The target was the HTH-type transcriptional regulator AdhR from Clostridium.

Target sequence: MKNRFTIKEVAKLTGLSEHTLRFYEKQQLIKNISRDENGYRTYSDFDIEWIHFLIKVKNTGMPLNELQKYSELMAQGNLTLPEREKMLLKHRERVENEISDLTHTLTKINEKLDRYHTLMNQLKSV

Starting nanobody, numbered sequentially along the chain: DVQLVESGGGLVQPGGSLRLSCAASESTVAGKTIAWYRQGPGEQRELVAVILRLGTILYADSVKGRFTISRDNAKNMVYLLMSNLRPEDTAVYYCNRSRDAPWGQGTQVTVSS

Modelled complex:
């Protein structure tokens, strides 16, 4: 039995609009989407897994051209696994750097909050 | 294909919890995509939650953070734990492997003050 999901169902599961899903297909970010006998898009569970992952890596700064290349490599099958691994290792580094930057920024915010707390307490002193 | 059997529905107050069960008798739920749907009065059946073949779990935005889907391969069961229930969650709930598979009778959930 084939797992088949409509574009409306996928939109509900992913938080994307139907328009965005069609746009991602046009941009070659989502490839090889099947059509039913009436010509409507049908998504497999593999398609949903890819869309879920695509959203994560896009939102953490993977560039459009890398997303397109990764999608194309996936469509070519398991022979492209080494190149796909290289791309994910590069993105992992990008995400690790972002975490480091955010951690540093949080430290600076906390230092400023501590200073403001001190100054506000001094203002309340007689 | 094999019809799944829903159970565990009932009447609850707003803010309450229920756990729905999805049982398979002649096939395994392990390694299968299983989805929960619901149909409110006068509404079309809508997808609520899915556990995909490899274990990825996704929810419709309307239930995210309140509902939890899970799979117990040893008991051959899929569950939907519903917390913080609202009147708009009132519906007949169904589990299914595919839109094309036979639908069960469903289990009624009524959230009423």
């Amino acid at each position: 039995m084939k797992n088949r999901f409509t574009i409306k169902e996928v939109a509900k599961l992913t938080g994307l609009s139907e328009h965005t899903l069609r746009f991602y297909e046009k941009q070659q970010l989502i490839k090889n989407i099947s059509r039913d006998e009436n010509g409507y898009r049908t998504y497999s569970d593999f398609d949903i897994e890819w869309i879920h992952f695509l959203i994560k890596v896009k939102n953490t700064g993977m560039p459009l051209n890398e997303l397109q290349k990764y999608s194309e490599l996936m469509a070519q099958g398991n022979l492209t696994l080494p190149e796909r691994e290289k791309m994910l290792l590069k993105h992992r580094e990008r995400v690790e750097n972002e975490i480091s930057d955010l951690t540093h920024t949080l430290t600076k915010i906390n230092e400023k909050l501590d200073r403001y707390h001190t100054l506000m307490n001094q203002l309340k002193s007689v | 294909d094999v019809q799944l059997v829903e159970s565990g529905g009932g009447l609850v107050q707003p803010g309450g919890s229920l756990r729905l069960s999805c049982a398979a008798s002649e096939s395994t739920v392990a390694g299968k995509t299983i989805a929960w749907y619901r149909q409110g009065p006068g509404e079309q059946r809508e997808l609520v939650a899915v556990i995909l073949r490899l274990g990825t779990i996704l929810y419709a935005d309307s239930v995210k953070g309140r509902f939890t889907i899970s799979r117990d391969n040893a008991k051959n069961m899929v569950y939907l734990l519903m917390s913080n229930l609202r009147p708009e969650d009132t519906a007949v709930y169904y589990c299914n492997r595919s839109r094309d598979a036979p639908w069960g009778q469903g289990t009624q959930v009524t959230v009423s003050s």

All structures and outcomes described here came from computation, and none was measured.

In round 1, the binder carrying Thr33Asn+Leu54Phe was predicted to bind far less well than the baseline, the best design so far. In CDR1, Thr33 had packed against target Asn3 and Phe5 and hydrogen-bonded to target Asp45, whereas Leu54 in CDR2 only grazed target Glu49. The variant could not be placed reliably, leaving its contacts unknown, and was dropped.

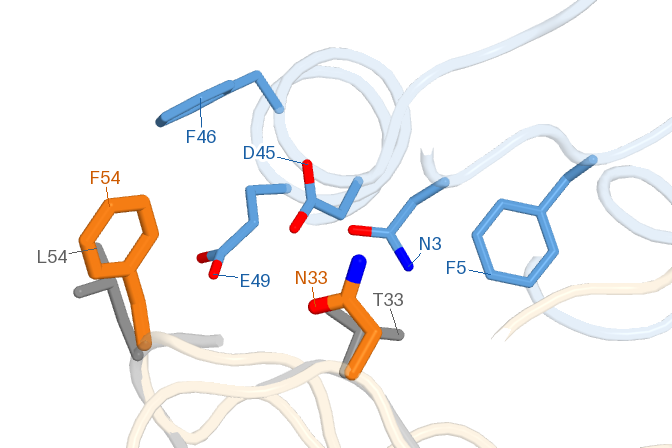
Thr33Asn+Leu54Phe overlaid on the baseline pose, with old side chains in gray, new ones in orange, and target residues including Asn3, Phe5, Asp45 and Glu49 in blue. Dashes in these pictures mark polar contacts in a single prediction; the discussion ignores those that don't recur across predictions.

Round 2 compared Leu52Tyr+Tyr59Trp with the baseline, and its predicted binding was far worse. Both mutations enlarged CDR2 residues: Leu52 had rested against target Ile48 and Glu49, and Tyr59 had brushed target Lys12 and Leu13. Crowding was plausible, but there was no dependable model to show it.

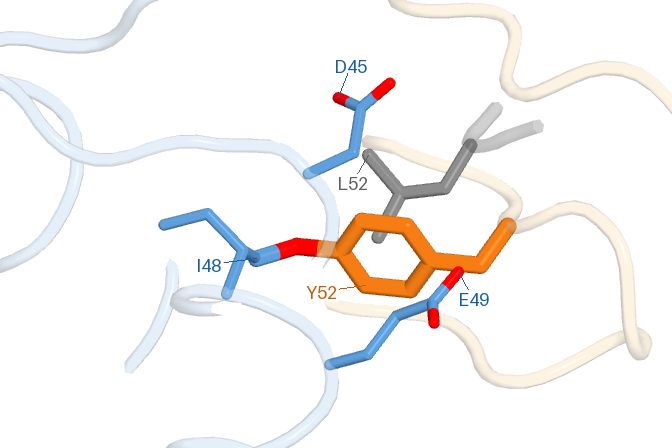
Leu52Tyr beside target Asp45, Ile48 and Glu49.

In round 3, Ser98Glu+Asp100Gln had much lower predicted affinity than the baseline. In CDR3, Ser98 had hydrogen-bonded to the backbone of target Lys2, and Asp100 had formed a salt bridge with target Arg4. The new arrangement was uncertain, although neutral glutamine could not have kept that charge pair.

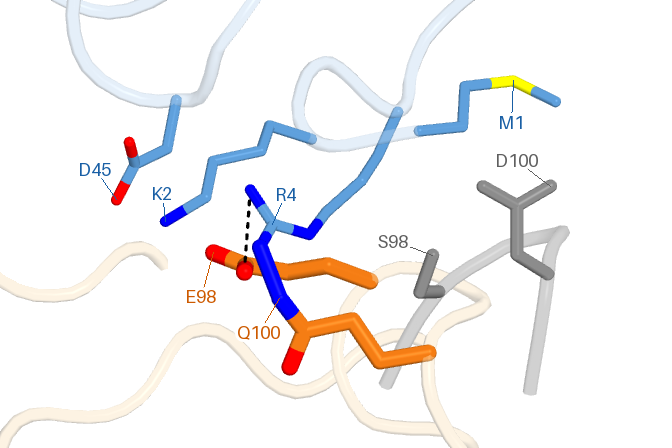
Ser98Glu+Asp100Gln near target Met1, Lys2 and Arg4.

In the Leu52Arg+Arg99Asp+Ala101Trp variant of round 4, modelled binding was far weaker. No reliable complex emerged. Binder Arg99 had paired with target Glu9, which aspartate would be expected to repel. The other mutations put a charge beside hydrophobic target Ile48 and bulk near target Met1, so any of the three could have contributed.

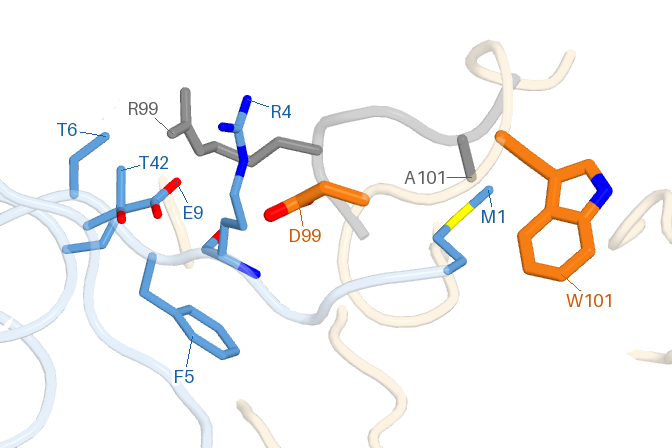
Arg99Asp+Ala101Trp overlaid on the baseline pose, near target Met1, Arg4, Thr6 and Glu9.

In round 5, Val29Ile+Gly31Asp+Ser98Thr left predicted binding about unchanged and was not kept. CDR1 positions 29 and 31 had no persistent target contact before or after. Binder Thr98 retained a hydroxyl, packed against target Met1 and hydrogen-bonded to the target backbone at Arg4 instead of Lys2, perhaps offsetting contacts lost by binder Thr33 and Arg53.

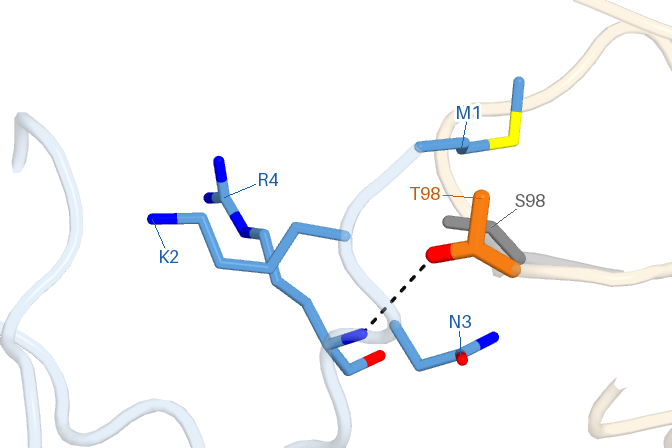
Ser98Thr beside target Met1, Lys2, Asn3 and Arg4.

Computationally, the round 6 binder carrying Thr33Asn+Arg97Leu bound much less favorably than the baseline. Binder Arg97 had used its backbone to hydrogen-bond to target Asn3, a bond leucine could in principle keep, but the new contacts were unresolved. Thr33Asn also appeared in round 1, suggesting that threonine fitted better beside target Asp45, though neither round isolated it.

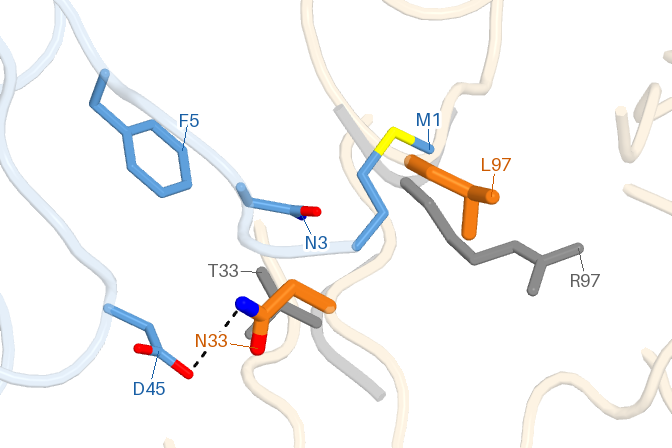
Thr33Asn+Arg97Leu near target Asn3, Phe5 and Asp45.

Round 7 set Leu52Ile+Ser98Thr against the baseline, and its predicted binding was worse. Its placement was uncertain. Because Ser98Thr had been tolerated in round 5, suspicion fell on isoleucine, which branches closer to the backbone than leucine and may have fitted poorly against target Ile48 and Glu49.

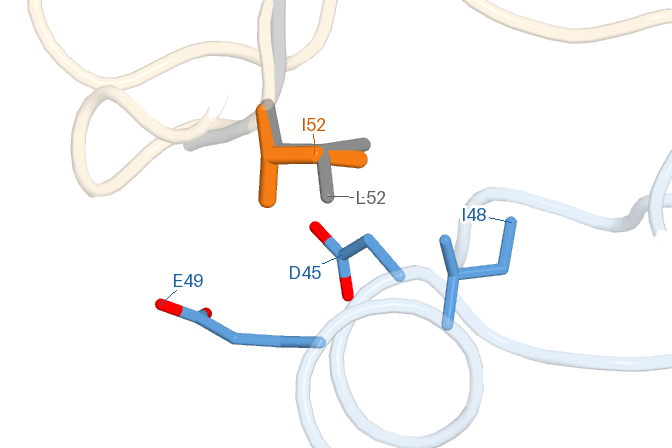
Leu52Ile beside target Asp45, Ile48 and Glu49.

For Arg53Glu+Leu58Lys in round 8, computed affinity was far below the baseline. In CDR2, Arg53 had formed a salt bridge with target Asp45 and a hydrogen bond with target Asn3, while Leu58 lay against target Leu13 and His52. Without a trustworthy structure, repulsion between acids and the cost of burying lysine remained inferences.

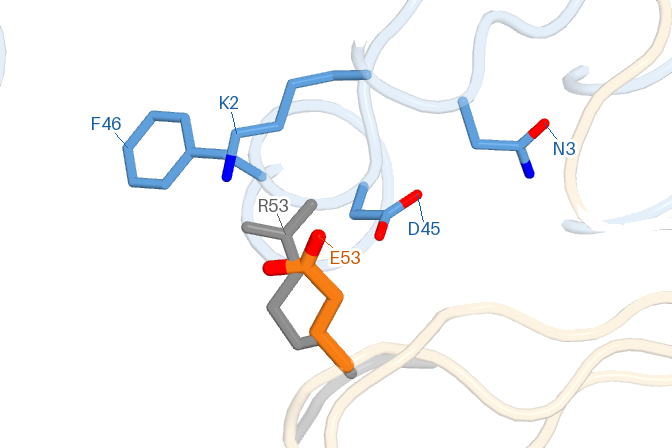
Arg53Glu near target Asn3, Asp45 and Phe46.

In the Arg53Leu+Leu58Tyr+Ala101Tyr variant of round 9, the predicted association was much weaker. The mutations removed the charge facing target Asp45 and introduced large rings at positions near target Leu13 and Met1. No binding geometry was established, and these effects could not be separated.

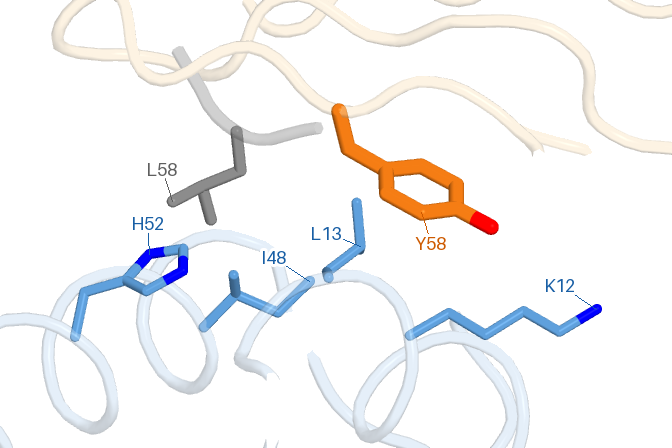
Leu58Tyr beside target Leu13, Ile48 and His52.

In round 10, Val50Ile+Arg53Ile+Tyr59Arg made little difference to predicted binding and was not adopted. In CDR2, Ile50 preserved valine's hydrophobic packing against target Phe5 and Leu13, and Arg59 remained peripheral. Binder Ile53 only skimmed target Asp45 and Glu49, suggesting that the salt bridge at this position was dispensable.

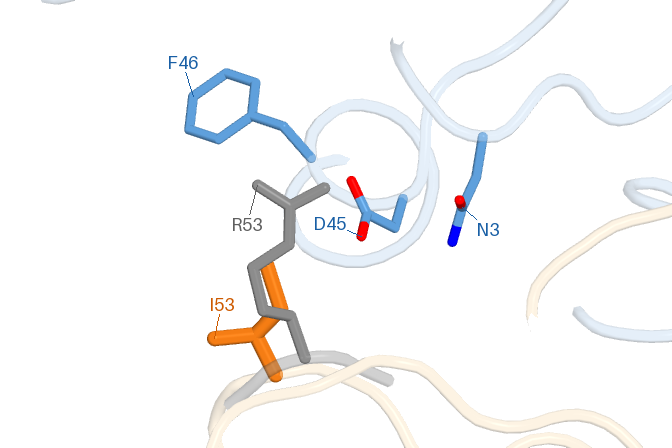
Arg53Ile near target Asn3, Asp45 and Phe46.

In round 11, the binder carrying Leu54Lys+Leu58Tyr+Tyr59Leu was computed to bind far less favorably. It could not be positioned with confidence. Of the replaced residues, only Leu58 had been closely packed, so a poor fit of tyrosine against target Leu13 and His52 was a possible cause shared with round 9.

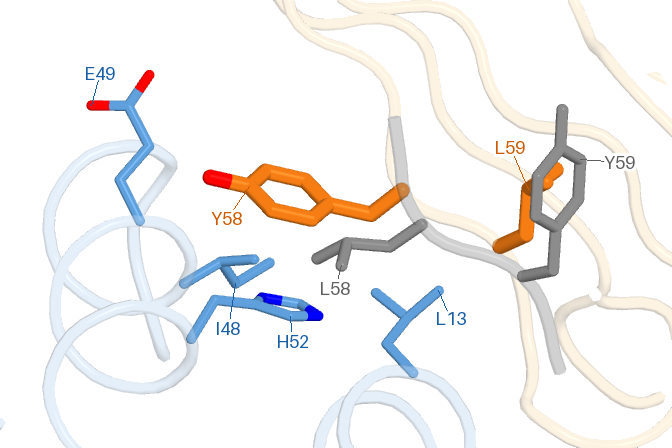
Leu58Tyr+Tyr59Leu near target Leu13, Ile48 and His52.

Round 12 assessed Thr33Leu+Arg53Thr+Leu58Asn, whose modelled binding was far worse than the baseline. Its contacts were undetermined. Chemically, binder position 33 lost a hydroxyl suited to target Asp45, position 53 lost its charge, and position 58 offered a polar amide to hydrophobic target Leu13.

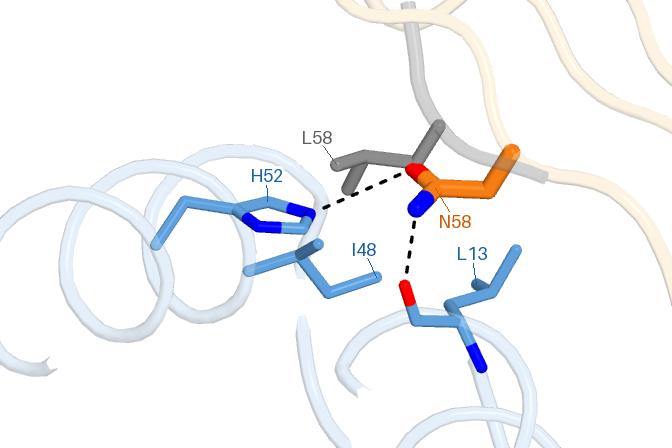
Leu58Asn beside target Leu13, Ile48 and His52.

In round 13, Arg53Leu+Leu54Phe+Ser98Phe had far lower predicted affinity. Hydrophobic residues replaced the polar partners of target Asp45 and the target's Lys2 backbone. Phenylalanine may have been too large for binder position 98, but the complex was too uncertain to assign a cause.

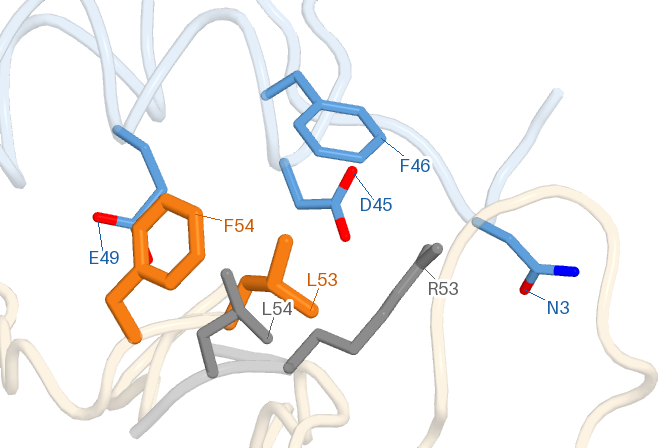
Arg53Leu+Leu54Phe near target Asp45, Phe46 and Glu49.

In the Leu58Ser+Asp100Glu variant of round 14, computed binding was much weaker than in the baseline. No credible orientation was found. Serine probably covered less of target Leu13 and His52, while glutamate kept the charge facing target Arg4 but changed its reach.

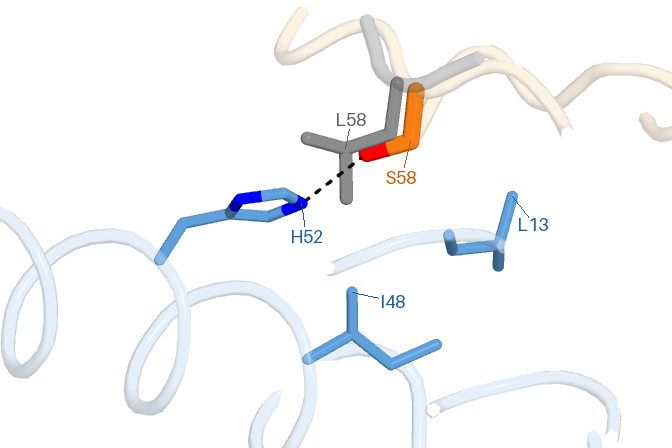
Leu58Ser beside target Leu13, Ile48 and His52.

In round 15, Ala30Ser+Leu52Phe weakened predicted binding. Binder position 30 made no steady contact in either form. Binder Phe52 reached target Asp45 as well as Ile48 and Glu49, but binder Thr33, Arg53 and Arg99 lost contacts with target Phe5, Asn3 and Thr6, respectively. The larger ring may have shifted the interface.

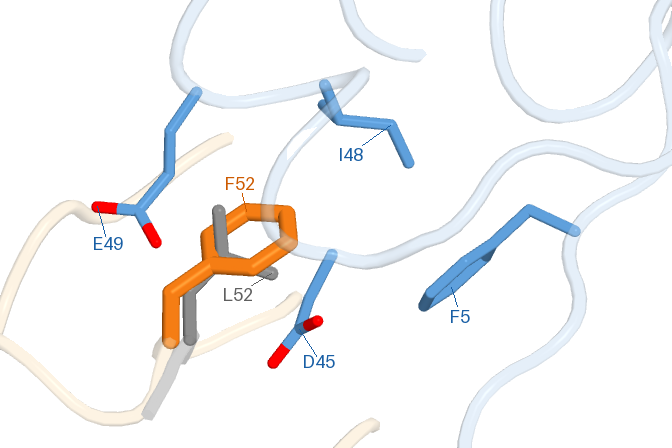
Leu52Phe beside target Phe5, Asp45, Ile48 and Glu49.

Computationally, the round 16 binder carrying Leu54Tyr+Tyr59Glu bound more favorably, and it replaced the starting design as the baseline. Binder position 54 now grazed target Phe46 instead of Glu49, while Glu59 stayed in light contact with target Lys12 and Leu13, possibly benefiting from the lysine's charge. Binder Thr33 and Leu58 gained packing against target Asp45 and Ile48, respectively. However, the contacts lost in round 15 disappeared here too, so those losses alone explained neither outcome.

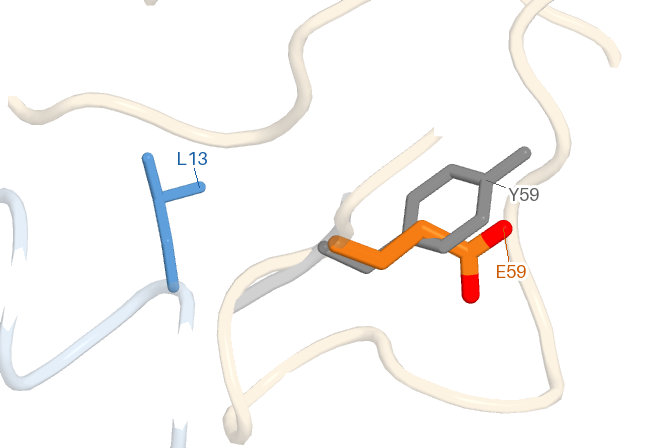
Tyr59Glu near target Leu13.

Round 17 compared Arg97Thr+Ser98Asp with this new baseline; its predicted binding was better, and both mutations were kept. Binder Thr97 preserved the backbone hydrogen bond to target Asn3. Binder Asp98 exchanged serine's hydrogen bond for packing against target Asn3 and Arg4, and binder Thr33 regained contact with target Phe5. A more negative CDR3 plausibly suited the target's basic N-terminus, although neither mutation was tested alone.

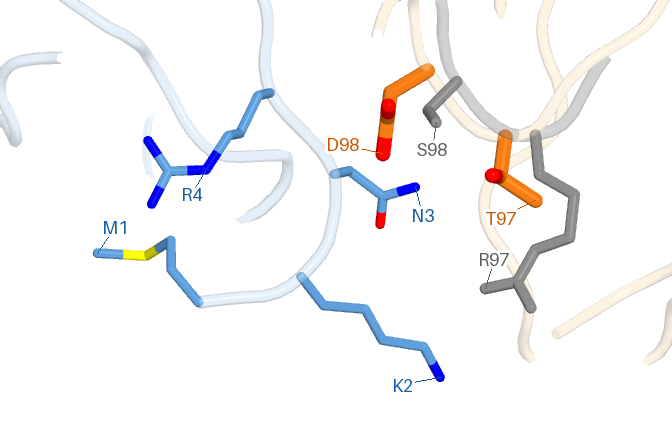
Arg97Thr+Ser98Asp beside target Met1, Lys2, Asn3 and Arg4.

In round 18, Lys32Leu+Arg53Lys+Ile57Glu had higher predicted affinity and became the baseline. Positions 32 in CDR1 and 57 in CDR2 had no lasting target contact before or after. Binder Lys53 packed against target Asp45, giving up arginine's salt bridge and its contact with target Phe46. Binder Tyr54 now packed against both residues, perhaps because lysine left more room. Binder Val50 gained contact with target Phe5, but binder Thr33, Leu58 and Asp98 lost some packing, so the contacts only partly explained the gain.

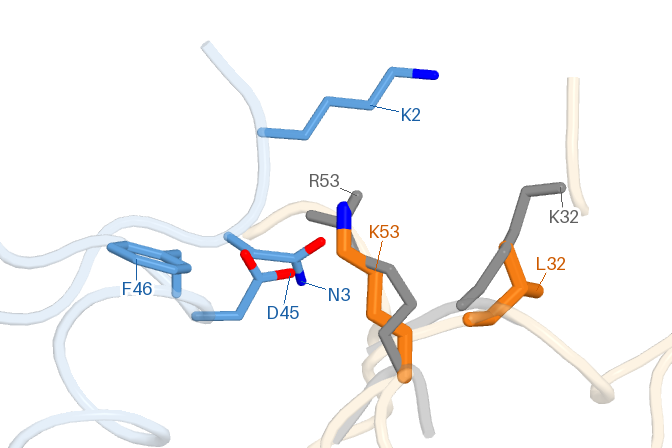
Lys32Leu+Arg53Lys with target Asn3, Asp45 and Phe46.

In the Lys53Arg+Tyr54Leu+Glu59Tyr variant of round 19, predicted binding was far weaker, and the baseline stood. All three mutations restored starting residues. Binder Arg53 recovered its salt bridge with target Asp45, and position 59 stayed peripheral. Where binder Tyr54 had covered target Asp45, Phe46 and Glu49, leucine merely brushed the last, and binder Val50 and Leu52 also lost packing. The salt bridge apparently could not make up for the other changes.

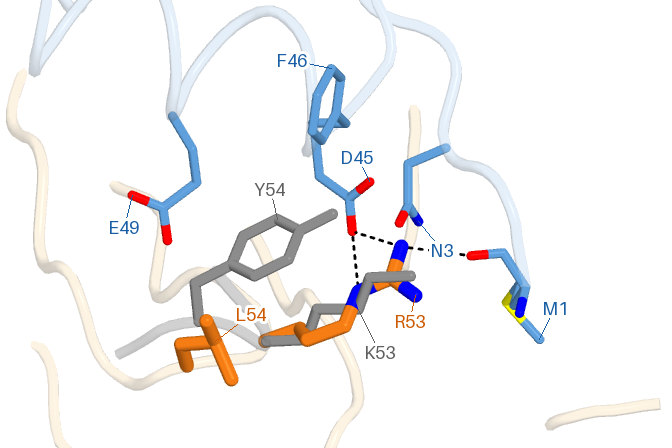
Lys53Arg+Tyr54Leu near target Asp45, Phe46 and Glu49.

The best design was that of round 18, carrying Lys32Leu+Arg53Lys+Leu54Tyr+Ile57Glu+Tyr59Glu+Arg97Thr+Ser98Asp. It was predicted to bind far better than the starting nanobody, and its interface was modelled with moderate confidence.

Final sequence: DVQLVESGGGLVQPGGSLRLSCAASESTVAGLTIAWYRQGPGEQRELVAVILKYGTELEADSVKGRFTISRDNAKNMVYLLMSNLRPEDTAVYYCNTDRDAPWGQGTQVTVSS

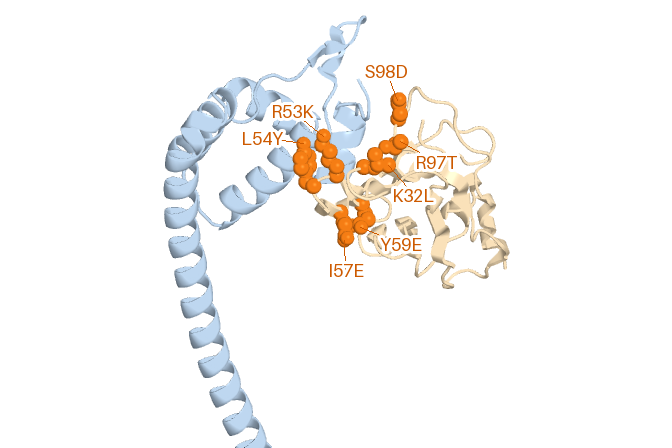
The final complex, with the target in pale blue, the binder in pale orange and side chains that differ from the start as orange spheres.

Overall, the predictions favored medium-sized aliphatic side chains against the target's hydrophobic surface. Binder Leu47 in the framework and Val50 covered target Phe5 and Leu13, binder Leu52 met target Ile48, and binder Leu58 met target Leu13 and His52. Alongside, an aromatic residue, binder Tyr54, lay against the target helix at Asp45, Phe46 and Glu49 when accompanied by binder Lys53.

Polar contacts surrounded this packing. Binder Thr33 and Thr56 hydrogen-bonded to target Asp45 and Glu49, and binder Glu46 and Arg99 formed salt bridges with target Lys12 and Glu9, respectively. Backbone hydrogen bonds linked binder Thr33 and Thr97 to target Asn3, and binder Asp61 to target Lys12. The favored combinations also placed acids at binder positions 57, 59 and 98, although added negative charge did not help everywhere.

The predictions disfavored every variant that replaced binder Thr33, Leu52 or Leu58, as well as those that altered binder Asp100 or put an acid at binder position 53 or 99, opposite a target acid. Because mutations always came in groups, these preferences remained inferences. They favored preserving the closely fitted core and adjusting shape and charge around its edge.